The target was the bacterial divalent cation tolerance protein.

Target sequence: MNIIVYTTCPNEEVARTISHKVVTERLAACVHRHQAGTSVYEWEGRVEEDSEILLMIKTKEKLYEPLEAAILEAHPYDVPEIIAVSIDNGLAAYLRWIDHLD

Starting antibody Fv, with heavy (HC) and light (LC) chains each numbered sequentially: VH: QVQLVQSGAEVKKPGASVKVSCKASGYTFILFGISWVRQAPGQGLEWMGVIKLFGRTNYAQKLQGRVTMTTDTSTSTAYMELRSLRSDDTAVYYCARSYAKAGDVWGQGTTVTVSS VL: DIQMTQSPSSLSASVGDRVTITCRASEDIRYLLSWYQQKPGKAPKLLIYAASFLHTGVPSRFSGSGSGTDFTLTISSLQPEDFATYYCQQSYSSSTFGQGTKLEIK

Backbone model:
């Protein structure tokens, strides 16, 4: 079973480093790094607005836990966004490529 | 080969400081944290702390205020400095590369002896 | 601090035996548990990370299981080279090691 894991980074340096880290550690097949976007959220009674970079990480479901651990080591936030969604369908050859993660 | 090579043994007096180096090779240094672990003679492993990516540190509570962990990315070297040494700081000090929050590659160890 | 208690503190076993070592955390650490082997005079060697993931190059007779507070390291068929001390380590909040389990060959 294949998943997409999303995490948001405060800047390009963190995003680039996490992307290279998780691919180098063979915890992800690939990472697509989005251009900076705007996150809007409530914090301590105020609505806040920050520029952040979304990482779209493609991997196997069974690697979620070590992938999460690797992101936590690198991510500067105390409680970073790290969420997973299942890939219900996809091009078979592409999904097999993701599955070759050791 | 991923390898961590530590500096040589040290003999120190109580009240002094020691700085142990850990030279990394065979991997992209900035992509991994370095943790430090010590082991007193005949005792188990004791976690001292970690220096994470971007230089952020987390130290064992009992060592807070006495320990400093740093890196030099230009030489791929991590350092651990322990100040105000006591006799119960006598131990073998290890560095380890952090992989998914576990130590996957370890240095050979550095013996630090604190005696009056 | 999260306390890690290993059981047993020591054991003797014969080549070919199935060996089980347990590690209990004083609070929920999810999956953030690793197992190490250490031989006298040597640095520790990683066996298992994230509770159940076998580190590269570690023989398949080693396995890890558990989550939350109770964790187990299993050696399915003990070999002479498995004589060592074994440690668990939590990395959920800072980090702590268990006190170690010394495994002796009968």
């Amino acid at each position: 079973m294949n998943i997409i894991v999303y995490t948001t980074c405060p800047n390009e340096e963190v995003a680039r480093t996490i992307s290279h880290k998780v691919v180098t550690e063979r915890l992800a097949a690939c990472v697509h790094r989005h251009q900076a976007g705007t996150s809007v959220y409530e914090w301590e009674g105020r609505v806040e607005e920050d520029s952040e970079i979304l990482l779209m990480i493609k991997t196997k479901e069974k690697l979620y836990e070590p992938l999460e651990a690797a992101i936590l080591e690198a991510h500067p936030y105390d409680v970073p966004e790290i969420i997973a969604v299942s890939i219900d369908n996809g091009l078979a050859a592409y999904l097999r490529w993701i599955d070759h993660l050791d | 080969q991923v390898q961590l090579v530590q500096s040589g043994a040290e003999v120190k007096k109580p009240g002094a400081s020691v700085k142990v180096s850990c030279k990394a090779s065979g991997y992209t240094f900035i992509l991994f944290g370095i943790s430090w672990v010590r082991q007193a003679p005949g005792q188990g492993l004791e976690w001292m702390g970690v220096i994470k990516l971007f230089g952020r540190t987390n130290y064992a509570q009992k060592l807070q205020g006495r320990v400093t962990m740093t890196t030099d990315t230009s030489t791929s070297t991590a350092y651990m400095e322990l100040r105000s040494l006591r006799s119960d700081d006598t131990a073998v000090y290890y560095c380890a590369r952090s992989y998914a929050k576990a130590g996957d590659v370890w240095g050979q160890g550095t013996t630090v002896t604190v005696s009056s | 601090d999260i306390q890690m208690t290993q059981s047993p503190s020591s054991l003797s076993a014969s080549v070919g035996d199935r060996v089980t070592i347990t590690c209990r955390a004083s609070e929920d650490i999810r999956y953030l548990l690793s197992w190490y082997q250490q031989k006298p005079g040597k640095a520790p060697k990683l066996l298992i990370y994230a509770a159940s993931f076998l580190h590269t190059g570690v023989p398949s007779r080693f396995s890890g299981s558990g989550s939350g507070t109770d964790f187990t390291l299993t050696i399915s068929s003990l070999q002479p080279e498995d004589f060592a001390t074994y440690y668990c380590q939590q990395s959920y909040s800072s980090s702590t090691f268990g006190q170690g389990t010394k495994l002796e060959i009968k």

Nothing here was made or tested; all structures and binding outcomes were computed.

## Candidate 1

As for HC K52S + HC L53F + LC Y31R, the binder ended up with far weaker predicted binding. HC K52 had grazed target E73, HC L53 had rested on A74, and LC Y31 had hydrogen-bonded to E68 and the E65 backbone. No reliable pose emerged, and no single edit could be blamed.

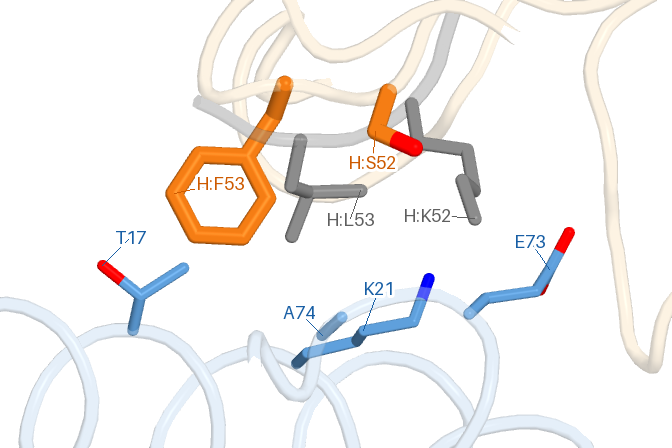
HC L53F + HC K52S overlaid on the parent pose near target E73 and A74, with old side chains gray, new ones orange and target residues blue. Only one of the repeated predictions is pictured each time, with dashes for its possible hydrogen bonds; the text counts only contacts that most of the models share.

## Candidate 2

The LC Y31H variant was assessed next, and its modelled binding was far weaker than the parent sequence's. This CDR-L1 tyrosine had both packed against and hydrogen-bonded to target E65 and E68. The shorter histidine perhaps could not do both, though its placement was uncertain.

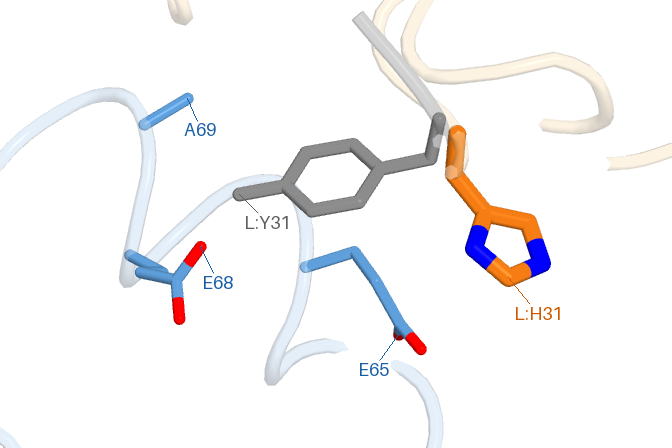
LC Y31H beside target E65, E68 and A69.

## Candidate 3

LC A50K was likely a major setback. The CDR-L2 alanine had only brushed target E65. Lysine might have complemented that acid, but the complex could not be modelled convincingly, suggesting too little room for a long side chain.

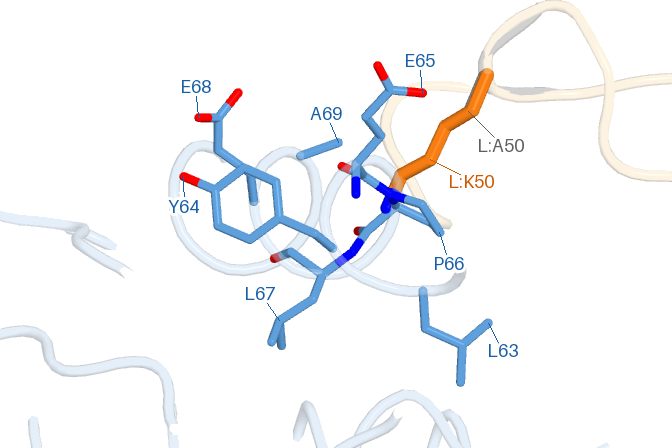
LC A50K overlaid on the parent pose near target E65 and P66.

## Candidate 4

HC Y99F + LC Y31W + LC F53P appeared to impair predicted binding. HC F99, in CDR-H3, lost a hydrogen bond to the target E25 backbone but reached L27. LC W31 packed against target E65, E68 and A69 without tyrosine's hydrogen bonds, while LC P53 let go of P66. Any of these losses could have contributed.

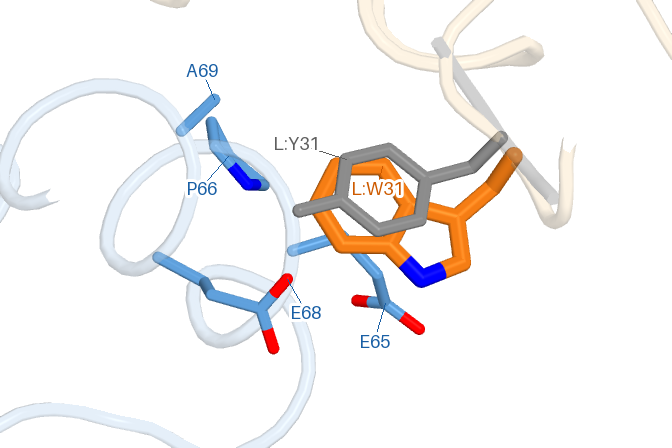
LC Y31W with target E65, E68 and A69.

## Candidate 5

With HC S98Q + LC Y31L + LC F53G, computed binding ended up far worse. The replaced residues had hydrogen-bonded to target E73, held E65 and E68, and covered P66, respectively. Without a dependable structure, their effects could not be untangled.

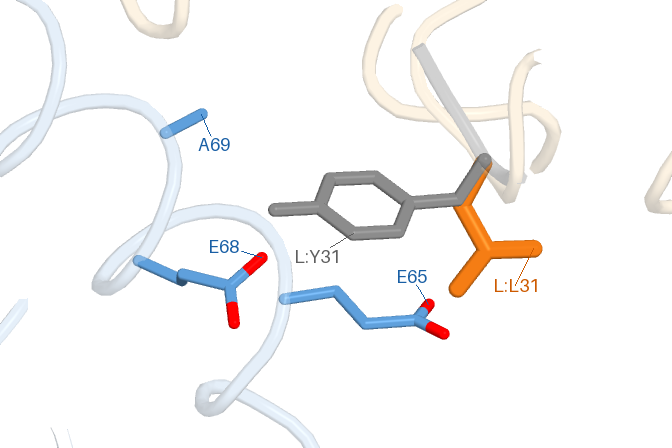
LC Y31L overlaid on the parent pose near target E65 and E68.

## Candidate 6

For the HC L53W variant, predicted binding was much weaker than the parent sequence's. The CDR-H2 leucine had sat against target A74. Tryptophan may have been too bulky for that spot, although no trustworthy pose was available to show it.

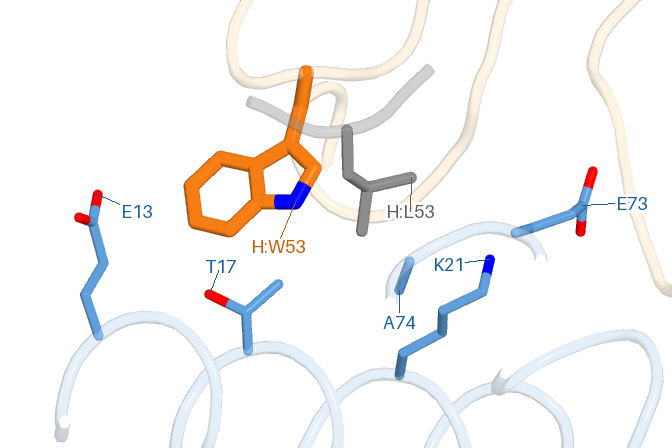
HC L53W overlaid on the parent pose near target T17 and A74.

## Candidate 7

HC I30E was likely a wash and was not kept. The CDR-H1 isoleucine had just skimmed target T17, and glutamate made no lasting contact. The position probably lay far enough toward the rim to tolerate a charge.

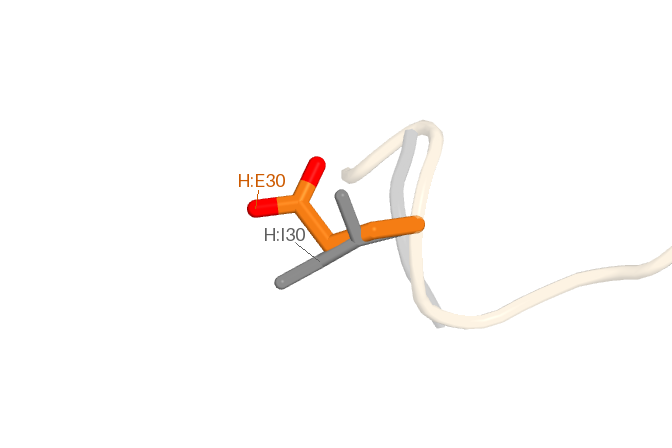
HC I30E, with no target residue near enough to draw.

## Candidate 8

HC L53G + HC A100P + LC R30K appeared to impair modelled binding severely. Glycine removed the side chain lying on target A74, proline removed the backbone NH that had probably bonded to E73, and lysine replaced the arginine salt-bridged to E68. The binding geometry was unresolved, leaving all three as possible causes.

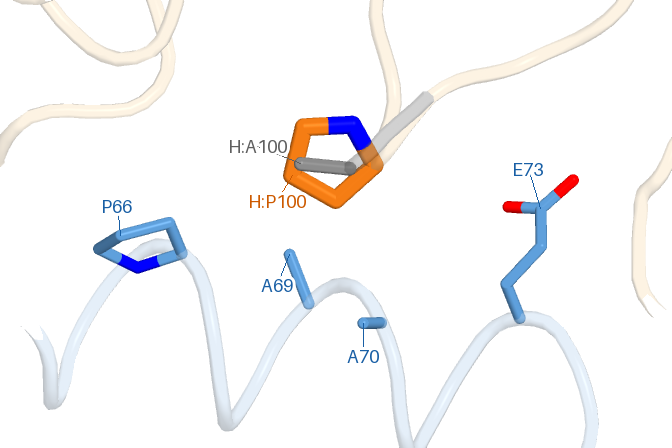
HC A100P near target P66 and E73.

## Candidate 9

As for HC F54M, the binder ended up binding worse in the prediction. Methionine at this CDR-H2 position touched target E13, V14 and T17, just as phenylalanine had, so the contacts did not explain the drop. A flat, rigid ring may have fitted that helix better.

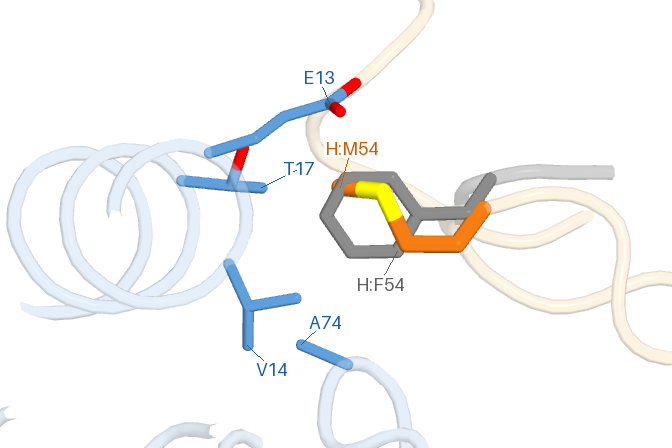
HC F54M beside target E13, V14 and T17.

## Candidate 10

Next came the HC S98L variant, whose predicted binding was stronger than the parent sequence's. In CDR-H3, a hydrogen bond to target E73 gave way to packing against the same residue. Glutamate has a nonpolar stem, and covering it may have been worth more than a bond competing with water. The edit was carried forward.

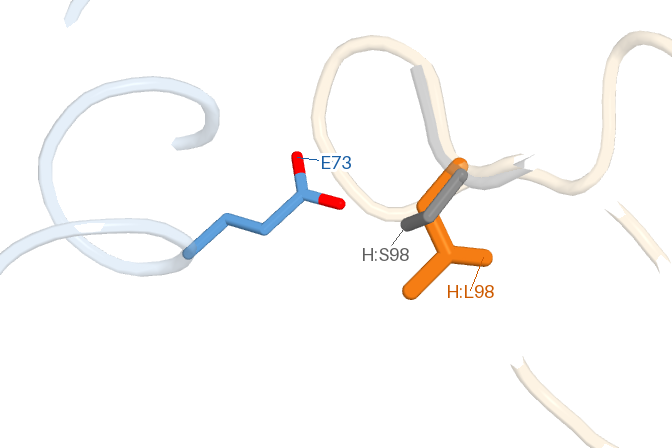
HC S98L beside target E73.

## Candidate 11

HC L53S was likely a setback. Serine only grazed target T17 and A74, and HC R56 lost its hydrogen bond to the target H75 backbone, though HC K52 gained packing on E73. Together with the tryptophan result, this suggested that the site preferred a medium-sized hydrophobic residue.

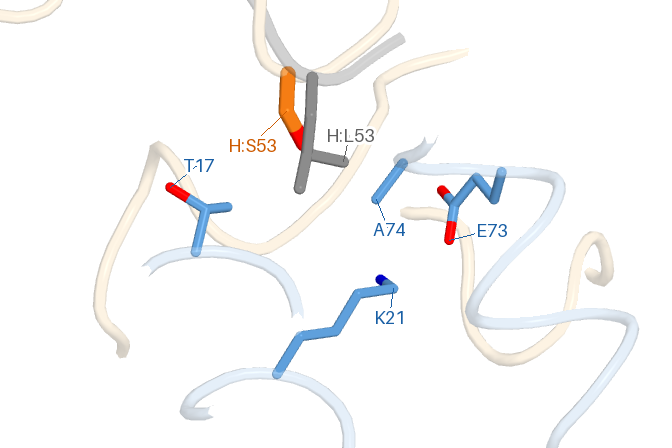
HC L53S near target T17 and A74.

## Candidate 12

HC F32Y appeared to improve predicted binding and joined the parent sequence. Either ring at this CDR-H1 position lay against target E25, while elsewhere HC K101 gained contact with target L72. The hydroxyl may have suited the polar surroundings, but no new hydrogen bond accounted for the gain.

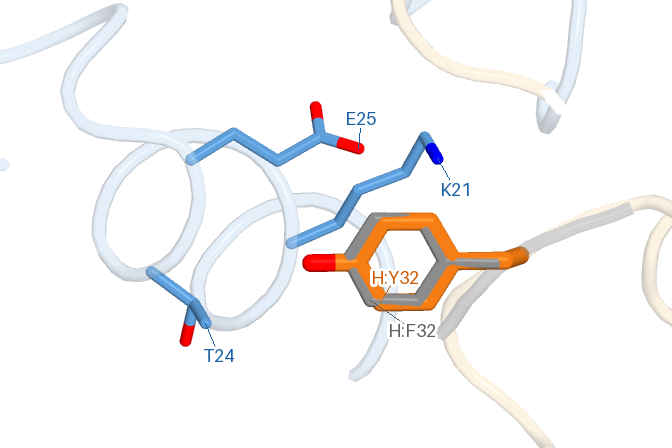
HC F32Y with target K21, T24 and E25.

## Candidate 13

With HC I30P + HC L98F + LC F53M, modelled binding ended up far worse. HC L98 had covered target E73, and LC F53 had covered K62 and P66. No credible pose remained. Loop distortion by proline, crowding at HC 98 and loss of the LC ring were all plausible causes.

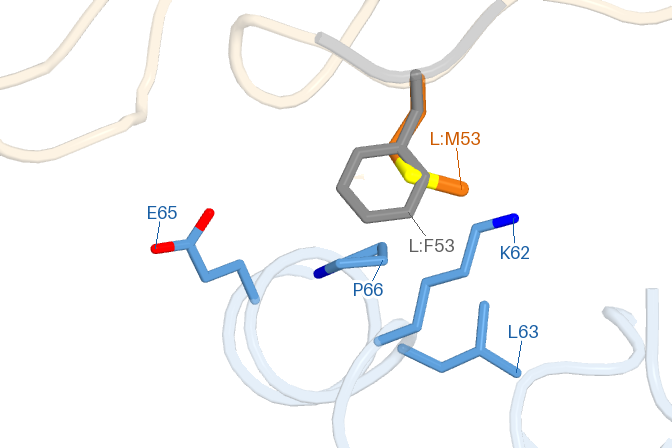
LC F53M near target K62 and P66.

## Candidate 14

The LC F53H variant had computed binding on par with the parent sequence's and was not adopted. In CDR-L2, histidine kept a ring against target P66 and exchanged packing on K62 for a hydrogen bond to its backbone, apparently an even trade.

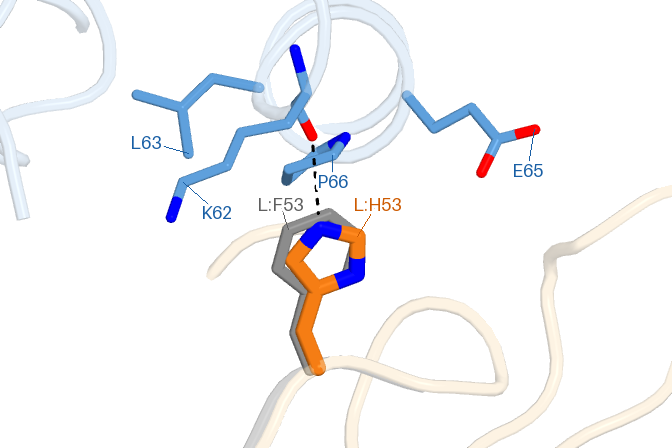
LC F53H beside target K62 and P66.

## Candidate 15

HC Y32F + HC Y99I + HC K101L was likely a large setback. The first edit undid an earlier gain, HC I99 lost the hydrogen bond to the target E25 backbone, and HC L101 no longer reached L72. LC Y31 also lost a bond to the target A69 backbone. New packing of HC L53 on target E73 evidently did not compensate.

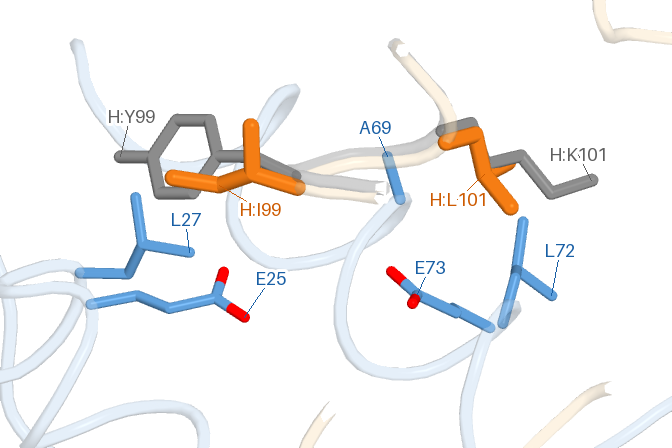
HC K101L + HC Y99I among target E25, A69, L72 and E73.

## Candidate 16

HC F54P appeared to impair predicted binding sharply, and the binder could not be placed with confidence. Proline removed the aromatic ring covering target E13, V14 and T17, and may also have bent CDR-H2.

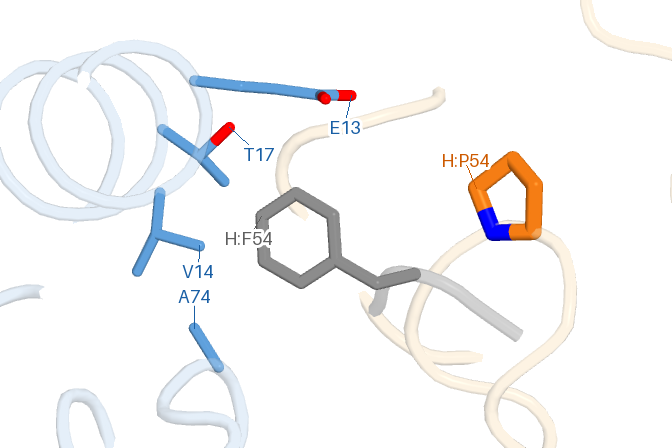
HC F54P near target E13, V14 and T17.

## Candidate 17

As for HC G33S + HC Y99F + LC F53H, the binder ended up with better predicted binding, and all three edits were kept. HC S33, in CDR-H1, packed against target E73, which glycine had hardly reached. HC F99 stayed on target E25, trading its backbone hydrogen bond for contact with hydrophobic L27. LC H53 again bonded to the target K62 backbone. That edit had been neutral alone, so the gain probably involved one or both HC edits.

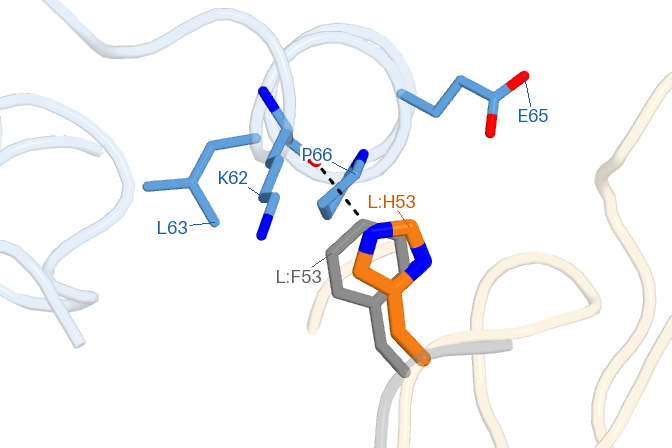
LC F53H with target K62, E65 and P66.

## Candidate 18

For the HC F54I variant, modelled binding was weaker than the parent sequence's. Isoleucine left target E13, V14 and T17 and merely brushed A74, although HC L53 gained contact with K21. As with methionine and proline, nonpolar character alone seemed a poor substitute for the aromatic ring.

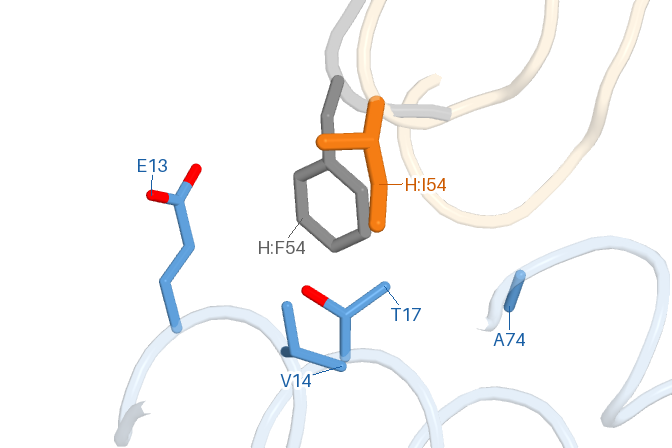
HC F54I near target E13, V14, T17 and A74.

## What the predictions favored

Candidate 17 was the best design, with far better predicted binding than the start and a confidently modelled interface. It carried HC F32Y + HC G33S + HC S98L + HC Y99F + LC F53H.

Final sequence: VH: QVQLVQSGAEVKKPGASVKVSCKASGYTFILYSISWVRQAPGQGLEWMGVIKLFGRTNYAQKLQGRVTMTTDTSTSTAYMELRSLRSDDTAVYYCARLFAKAGDVWGQGTTVTVSS VL: DIQMTQSPSSLSASVGDRVTITCRASEDIRYLLSWYQQKPGKAPKLLIYAASHLHTGVPSRFSGSGSGTDFTLTISSLQPEDFATYYCQQSYSSSTFGQGTKLEIK

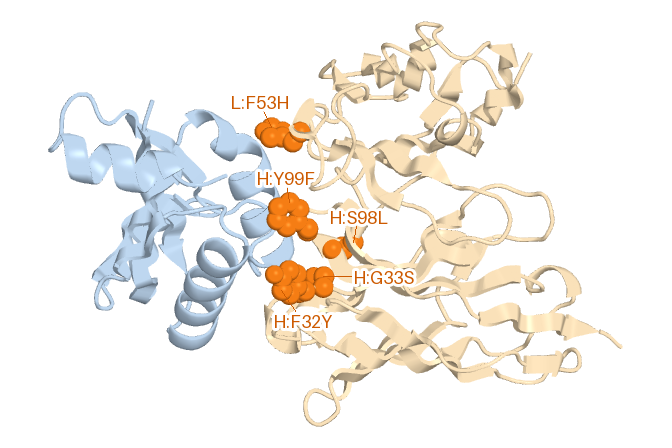
The final complex, with the target pale blue, the binder pale orange and side chains that differ from the start as orange spheres.

The predictions favored close packing across a largely helical, glutamate-rich surface. That meant an aromatic ring at HC 54 against target E13, V14 and T17, a medium-sized hydrophobic residue at HC 53 against A74, and leucine rather than serine at HC 98 against E73. Around target E25, they preferred tyrosine at HC 32, accompanied in the best design by phenylalanine at HC 99.

On the LC, they favored tyrosine at 31 for packing and hydrogen bonds around target E65, E68 and A69, and accepted phenylalanine or histidine at 53 over P66. HC L31 on target H20, K21 and T24, HC K101 along A69, L72 and E73, and the LC R30 salt bridge to E68 also carried the interface, though none was edited alone.

The edits to avoid, by these predictions, were replacing the HC 54 ring with a nonaromatic side chain, making HC 53 very large or small and polar, shortening LC Y31 to histidine, and putting lysine at LC 50. Even beside the target's acids, fit seemed to matter more than added positive charge.